# Antibody Fv design against a phage tail assembly chaperone

The target is phage tail assembly chaperone protein E (or 41 or 14) from Succinivibrionaceae.

Target sequence: MSYLEQIKSLKFKISKVTVDGVDFYLRELSGKARIDFENEKDLQLRVLKMMHASLCDADGNLTEKPEDFNAFMESVPNKVLNALVNAFSALNITSETSLKN

Starting heavy chain (HC) and light chain (LC), each numbered sequentially: VH: EVQLVQSGAEVKKPGSSVKVSCKASGGYFILSIISWVRQAPGQGLEWMGAIILIQGKTNYAQKFQGRVTITADESTSTAYMELSSLRSEDTAVYYCARRILLVYVLAYWGQGTLVTVSS VL: NFMLTQPHSVSESPGKTVTISCTRSSGSIGSRHVQWYQQRPGSAPTTVIYENSNRFSGVPDRFSGSIDSSSNSASLTISGLKTEDEADYYCQSYDSGSTYYVFGGGTKLTVL

The predicted pose of the binder on its target:
């Protein structure tokens, strides 16, 4: 099995978020996606755009297009936004919670 | 425009505690990771720890583990650092500094809070 | 667990160029981002360079940052040196787990 075939067998992590009975799903970002967002110089927008790009269906198929970001931000209730950001951070930033004593 | 404003200077006795506040304005506070960095007179910058606001989790430098407590109040956009069992060596300027999730630059700094520990 | 080593001080005349080094003791300098901060006397630090080579908003283009994998170091270069550049400069990076920050010891830049 080639190294690339071994990498393809690894699954992206998927997180489910439920807010007021509505289910949302986020998928772990690929290495390429993280690099692509480094071009965004507004550091807060960078994180929000990464979170938006992580939205997926229950099977992990990404569902959001970059051109829809502004419409998404204008329509999402703040409660939902905070829940999605929390899930996004837990999914992609778990290494930031590790400490040495 | 993000701004961080810290509480005023304090004079403390050895063995007591100090709690410094850091109020943020501008931006999405929930995206913040607030670090605390101190600087003793004539010395360099020393990272003390941080709080990841969206997760409510804290990370502390080993040197300060057990003496430092970092908290935040999302409703007031304010982070707090409490240092206990103060010694004269803890005399320093204490800074809060803000970074964003997944970004590692301390992009915004508070003005600093001088804490003087003397008998 | 690593250290970042900077020269204690550097000096140079106005109009000239200085380079401040930042050498990582263990692990690759290129595996984690390097930031640079400026601190003028009596003031809080401000960001100069982030993500190895990006200038922060409002920073003049005479400031540049670079990485050298062969010496395991980062560099801050200031060309066209001005008296207002007189300050302490700190590099910063983070551990492989991205959980804690390490600052260099700082470099006092004197502009003669």
């Amino acid at each position: 099995m080639s190294y690339l075939e071994q990498i393809k067998s690894l699954k992206f992590k998927i997180s489910k978020v439920t807010v007021d009975g509505v289910d949302f799903y986020l998928r772990e970002l690929s290495g390429k996606a993280r690099i692509d967002f480094e071009n965004e110089k507004d550091l807060q927008l960078r994180v929000l755009k990464m979170m938006h790009a992580s939205l997926c269906d229950a099977d992990g198929n990404l569902t959001e297009k970059p051109e829809d970001f502004n419409a998404f931000m204008e329509s999402v209730p703040n409660k939902v936004l905070n829940a999605l950001v929390n899930a996004f951070s837990a999914l992609n930033i778990t290494s930031e919670t590790s400490l040495k004593n | 425009e993000v701004q961080l404003v810290q509480s005023g200077a304090e004079v403390k006795k050895p063995g007591s505690s100090v709690k410094v506040s850091c109020k943020a304005s501008g931006g999405y506070f929930i995206l913040s990771i607030i670090s605390w960095v101190r600087q003793a007179p004539g010395q360099g910058l020393e990272w003390m720890g941080a709080i990841i606001l969206i997760q409510g989790k804290t990370n502390y430098a080993q040197k300060f583990q057990g003496r430092v407590t970092i908290t935040a109040d999302e409703s007031t956009s304010t982070a707090y650092m409490e240092l206990s069992s103060l010694r004269s060596e803890d005399t320093a300027v204490y800074y809060c500094a803000r970074r964003i999730l997944l970004v590692y630059v301390l992009a915004y700094w508070g003005q600093g809070t001088l804490v003087t520990v003397s008998s | 667990n690593f250290m970042l080593t900077q020269p204690h001080s550097v000096s140079e005349s106005p109009g000239k160029t200085v380079t401040i080094s930042c050498t990582r003791s263990s692990g690759s300098i290129g595996s984690r981002h390097v930031q640079w901060y400026q601190q003028r006397p009596g003031s809080a630090p401000t960001t100069v360079i982030y993500e190895n080579s990006n200038r922060f908003s409002g920073v003049p283009d005479r400031f540049s940052g670079s990485i050298d994998s062969s010496s395991n170091s980062a560099s801050l270069t200031i060309s066209g040196l001005k008296t207002e550049d007189e300050a302490d400069y700190y590099c910063q990076s983070y551990d492989s787990g991205s959980t804690y920050y390490v600052f260099g010891g700082g470099t006092k830049l004197t502009v003669l």

The structures and the effect of every swap are computed predictions, not measurements.

## Round 1

LC S98→G is predicted to be tolerated. The CDR-L3 serine only grazes target E96, so glycine probably gives up little. LC Y50 gains a contact with target L43, but the starting design remains the parent sequence.

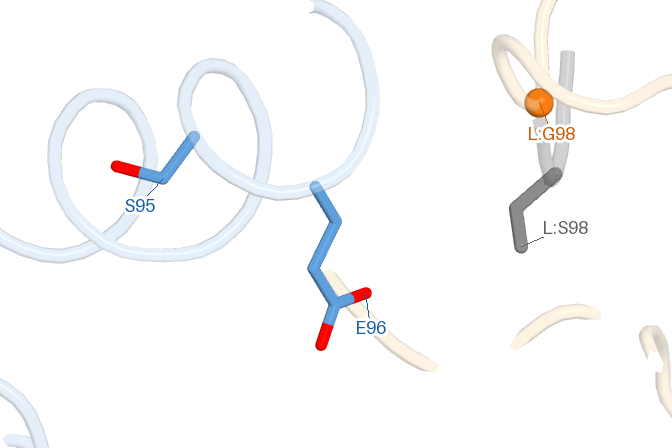
LC S98→G beside target S95 and E96, with the old side chain in gray, the new in orange and target residues in blue. The close-ups each come from a single predicted structure, whose polar contacts are dashed; some don't hold up in repeat predictions, and the text doesn't count them.

## Round 2

HC L101→D is expected to reduce affinity sharply. The CDR-H3 leucine rests against target V47 and S89, whereas the aspartate variant cannot be placed reliably on the target. Burying a charge against a largely nonpolar surface is the likely cost.

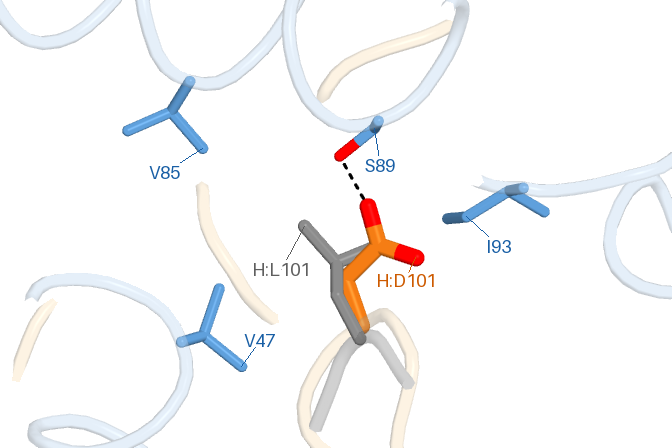
HC L101→D with target V47, V85, S89 and I93.

## Round 3

Together, HC L31→F, HC R99→Y and LC G97→A are predicted to be severely damaging. In the parent sequence, HC L31 lies against target Q44, L48 and V85, HC R99 has no persistent partner, and LC G97 brushes target E96. The variant yields no trustworthy complex, so contacts cannot identify the swap responsible.

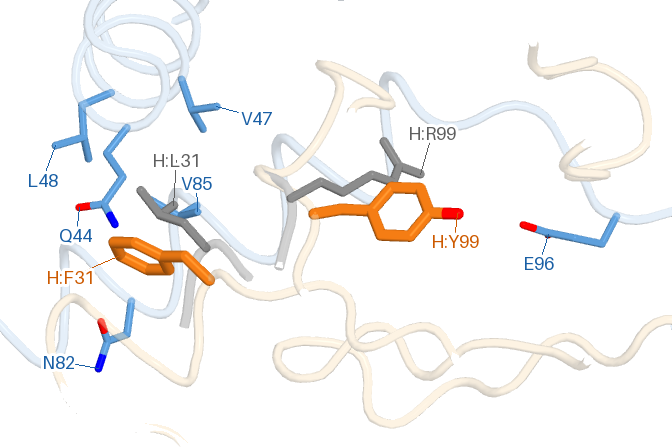
HC L31→F and HC R99→Y with target Q44, L48, V85 and E96.

## Round 4

With HC L31→F alone, the Fv is predicted to bind more weakly. The CDR-H1 phenylalanine keeps target L48 and V85 but loses Q44, while HC V103 picks up target R46. The flat ring may fit here less well than branched leucine. The loss is smaller than in round 3, suggesting that one or both accompanying swaps add to the damage there.

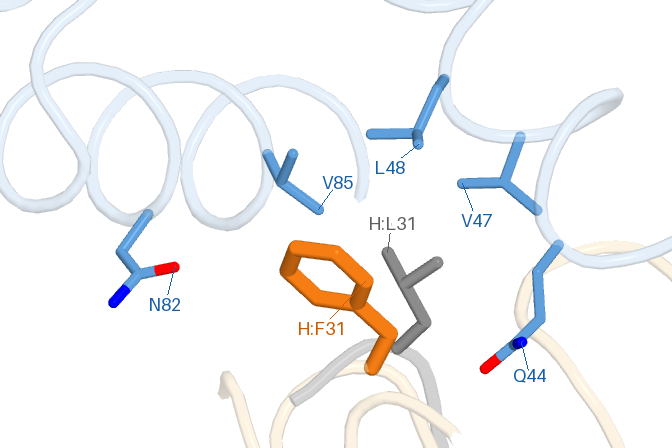
HC L31→F with target Q44, L48 and V85.

## Round 5

HC L31→Y, HC I100→T and LC T99→H leave predicted affinity about the same. Tyrosine, like phenylalanine, keeps target L48 and V85 and loses Q44, but it also reaches L81 and hydrogen-bonds to N82. HC T100 retains target Q44 and V47 without L43, and LC H99 drops faint contacts with target E96 and T97.

The Fv shifts, bringing HC I54, HC Y104 and LC Y50 against target N82, E96 and L43, respectively, and breaking the hydrogen bond from HC R98 to target Q44. Gains and losses may cancel, and the parent sequence stays.

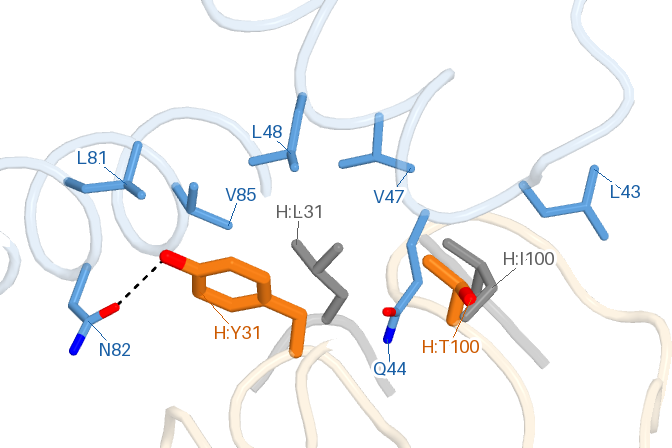
HC L31→Y and HC I100→T with target L43, Q44, L48, L81 and N82.

## Round 6

HC A107→E is expected to enhance affinity and enters the parent sequence. The CDR-H3 alanine has no lasting contact, while the longer glutamate reaches target L43, plausibly through its methylene groups. HC Q55 also settles against target S89, and LC H33 hydrogen-bonds to target E38, so part of the benefit may be indirect.

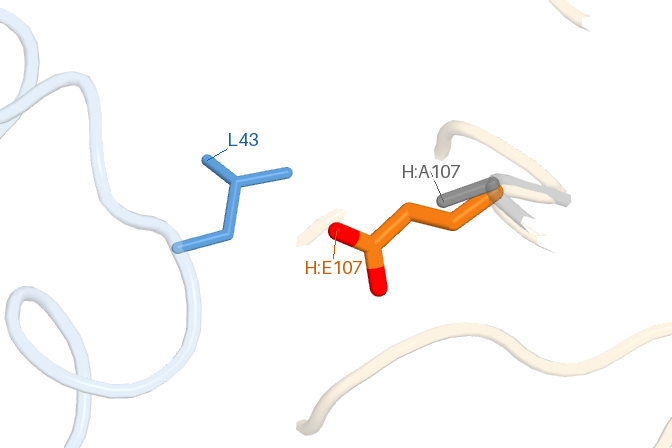
HC A107→E beside target L43.

## Round 7

Weaker binding is predicted for HC I33→T, HC L102→I and LC Y100→L. Isoleucine at HC 102 keeps target F88 and trades N92 for V47, M50 and I93. HC 33 loses a marginal contact with target I93, and LC 100 engages nothing in either form.

The Fv moves, losing the packing of HC Q55 against target S89 and HC L101 against target V47, plus the LC H33 bond to target E38. These losses may outweigh the local gain.

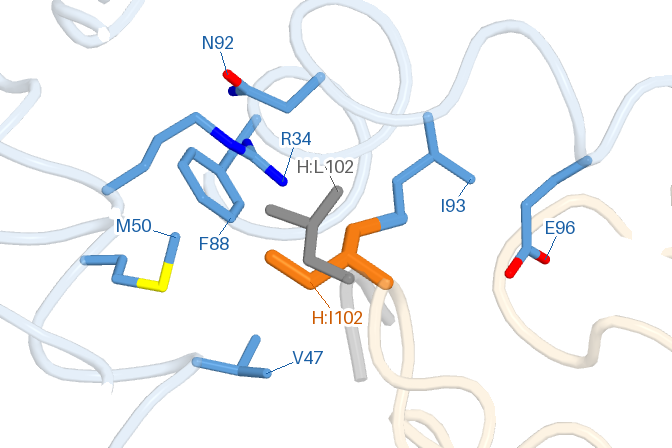
HC L102→I with target V47, M50, F88, N92 and I93.

## Round 8

The pair HC L53→I and LC S96→K is predicted to be advantageous, and both are carried forward. Neither position holds a stable target contact before or after. HC I54 gains one with target V85, perhaps through a small adjustment of CDR-H2, but the contacts do not show which swap matters.

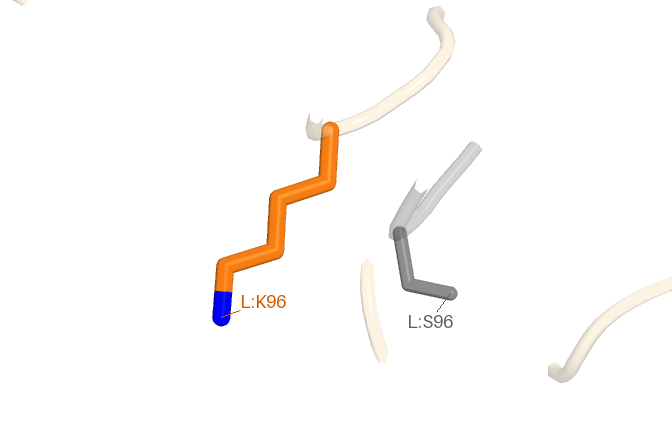
LC S96→K, with no target residue near enough to draw.

## Round 9

HC R98→G is expected to reduce affinity. Removing this arginine at the base of CDR-H3 removes its hydrogen bond to target Q44, and glycine may also loosen the loop. HC Q55 no longer presses against target S89, and a new contact between HC L102 and target M50 apparently does not compensate.

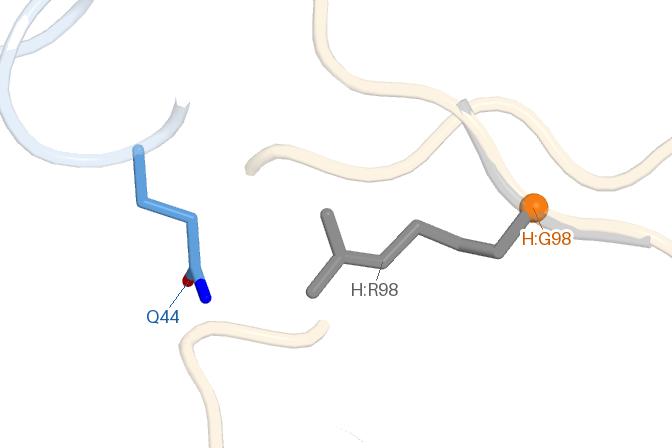
HC R98→G beside target Q44.

## Round 10

An Fv carrying HC I33→F and LC Y50→D is predicted to bind far more weakly. Beforehand, HC I33 has no consistent partner and the framework residue LC Y50 leans on target L43. Afterwards, no reliable binding arrangement emerges. A charge beside that leucine, or crowding by the new phenylalanine, could be responsible.

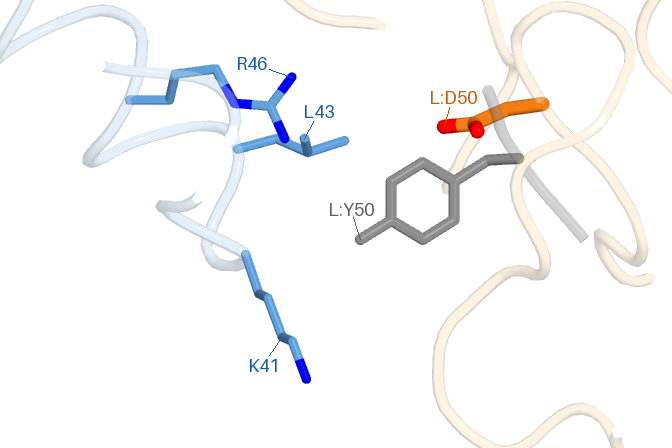
LC Y50→D with target K41, L43 and R46.

## Round 11

LC N54→T with LC Y100→A is predicted to be tolerated, and the parent sequence is unchanged. Only a glancing contact between LC N54 and target K41 disappears. LC 100 has no regular partner either way, and its apparently dispensable ring points to the HC swaps as the likelier problem in round 7.

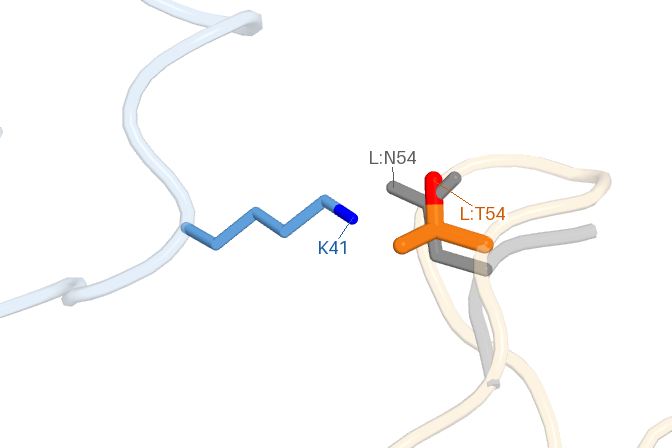
LC N54→T beside target K41.

## Round 12

No appreciable change in affinity is expected from HC N59→K, which is not kept. The CDR-H2 asparagine skims target E96 and the lysine skims target L99, consistent with a peripheral position. No salt bridge forms despite the nearby glutamate.

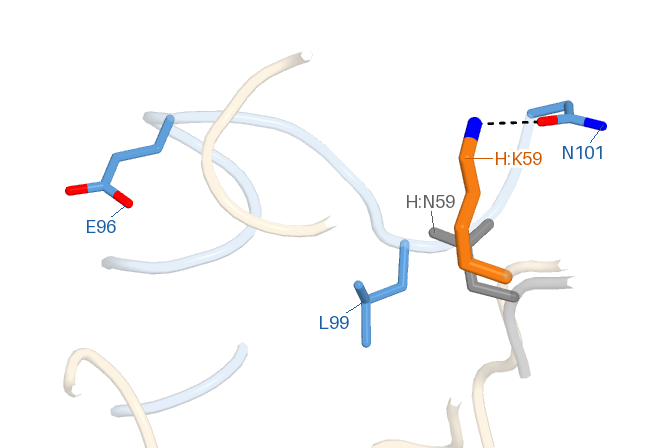
HC N59→K with target E96, L99 and N101.

## Round 13

HC E107→H, LC N54→D and LC D95→I are predicted to be highly damaging as a set. Histidine preserves the contact with target L43, LC D54 turns a slight touch on target K41 into a salt bridge, and LC 95 remains unengaged. LC R32 gains a salt bridge to target E38 but also approaches the positive target residues K41 and R46. That repulsion may outweigh both bridges, although no swap is isolated.

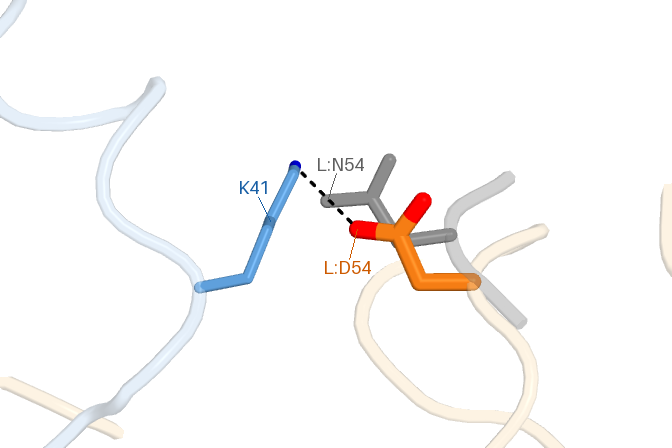
LC N54→D beside target K41.

## Round 14

A large drop in affinity is expected from HC Q55→V, LC G97→Q and LC Y100→N. HC Q55 lies against target S89 and hydrogen-bonds to it, whereas the shorter, nonpolar valine only grazes target N86. LC 97 loses faint contacts with target S95, E96 and L99, and LC 100 still has no partner. HC I30 and L102 also let go of target V85 and I93, respectively. The lost hydrogen bond is a plausible cause, but the LC swaps may contribute.

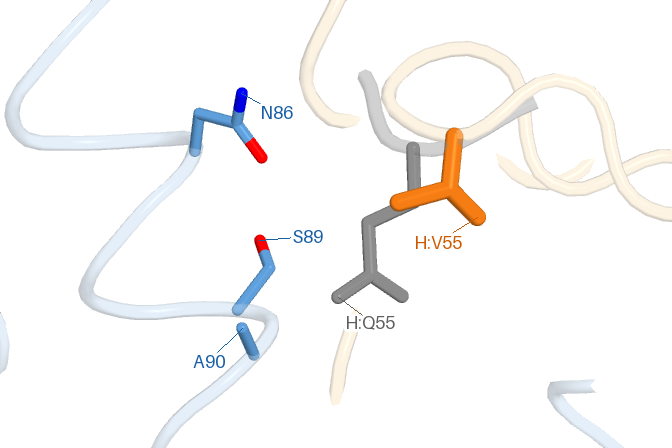
HC Q55→V with target N86, S89 and A90.

## Round 15

With HC I54→S, HC L101→F and HC V103→T, the Fv is predicted to bind more tightly, and all three are kept. Phenylalanine retains target V47 and S89 and adds V85, F88 and I93. Serine gives up target V85, stays against N86 and hydrogen-bonds to S89, while threonine preserves valine's contact with target L43. HC Q55 loses its packing against target S89, and HC L102 leaves target I93.

Fuller hydrophobic burial at HC 101 would agree with aspartate's result in round 2, but the credit belongs to the combination.

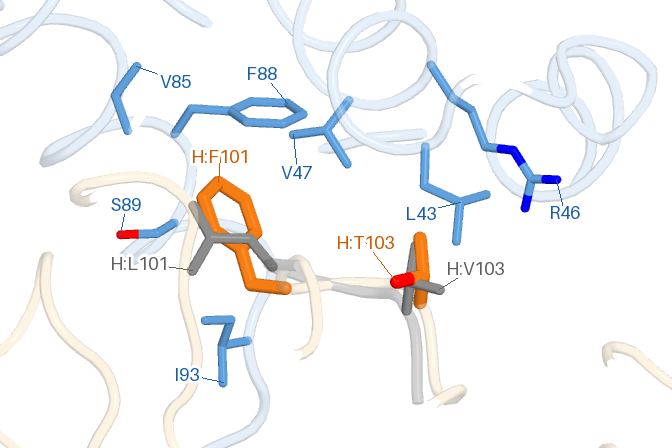
HC L101→F and HC V103→T with target L43, V47, V85, F88 and I93.

## Final design

The best design combines HC L53→I, I54→S, L101→F, V103→T and A107→E with LC S96→K, and is predicted to bind far more tightly than the start.

Final sequence: VH: EVQLVQSGAEVKKPGSSVKVSCKASGGYFILSIISWVRQAPGQGLEWMGAIIISQGKTNYAQKFQGRVTITADESTSTAYMELSSLRSEDTAVYYCARRIFLTYVLEYWGQGTLVTVSS VL: NFMLTQPHSVSESPGKTVTISCTRSSGSIGSRHVQWYQQRPGSAPTTVIYENSNRFSGVPDRFSGSIDSSSNSASLTISGLKTEDEADYYCQSYDKGSTYYVFGGGTKLTVL

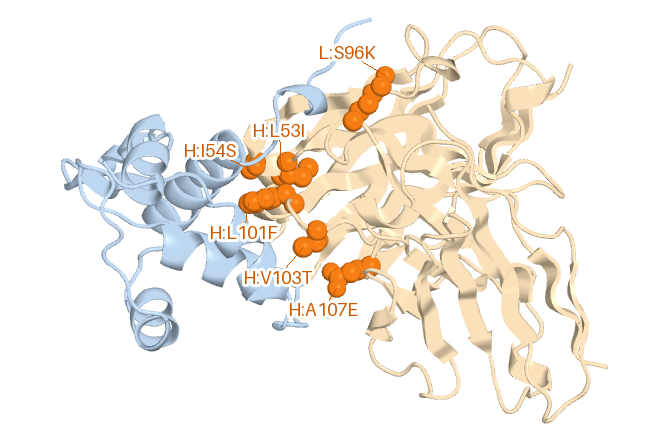
The final complex, with the target in pale blue, the Fv in pale orange and changed side chains as orange spheres.

## What the predictions favor

The predictions favor a hydrophobic CDR-H3 center against the target's helices. HC I100 covers target L43, Q44 and V47, a large nonpolar residue such as HC F101 spans target V47, V85, F88 and I93, and HC L102 meets target F88 and N92. Beside target L43, HC 107 does better as glutamate than alanine, and HC 103 accepts valine or threonine. HC Y28, I30 and L31 extend the packing over target L48, L81 and V85, with leucine preferred to phenylalanine at HC 31.

Polar side chains complete the modelled interface: HC R98 hydrogen-bonds to target Q44, HC S54 and Q55 bond to target S89, and LC E51 pairs with target R46.

The predictions argue against aspartate at HC 101 and glycine at HC 98. Less certainly, because the swaps come in groups, they discourage aspartate at LC 50, a nonpolar HC 55, and changes that bring positive charge near target K41 and R46.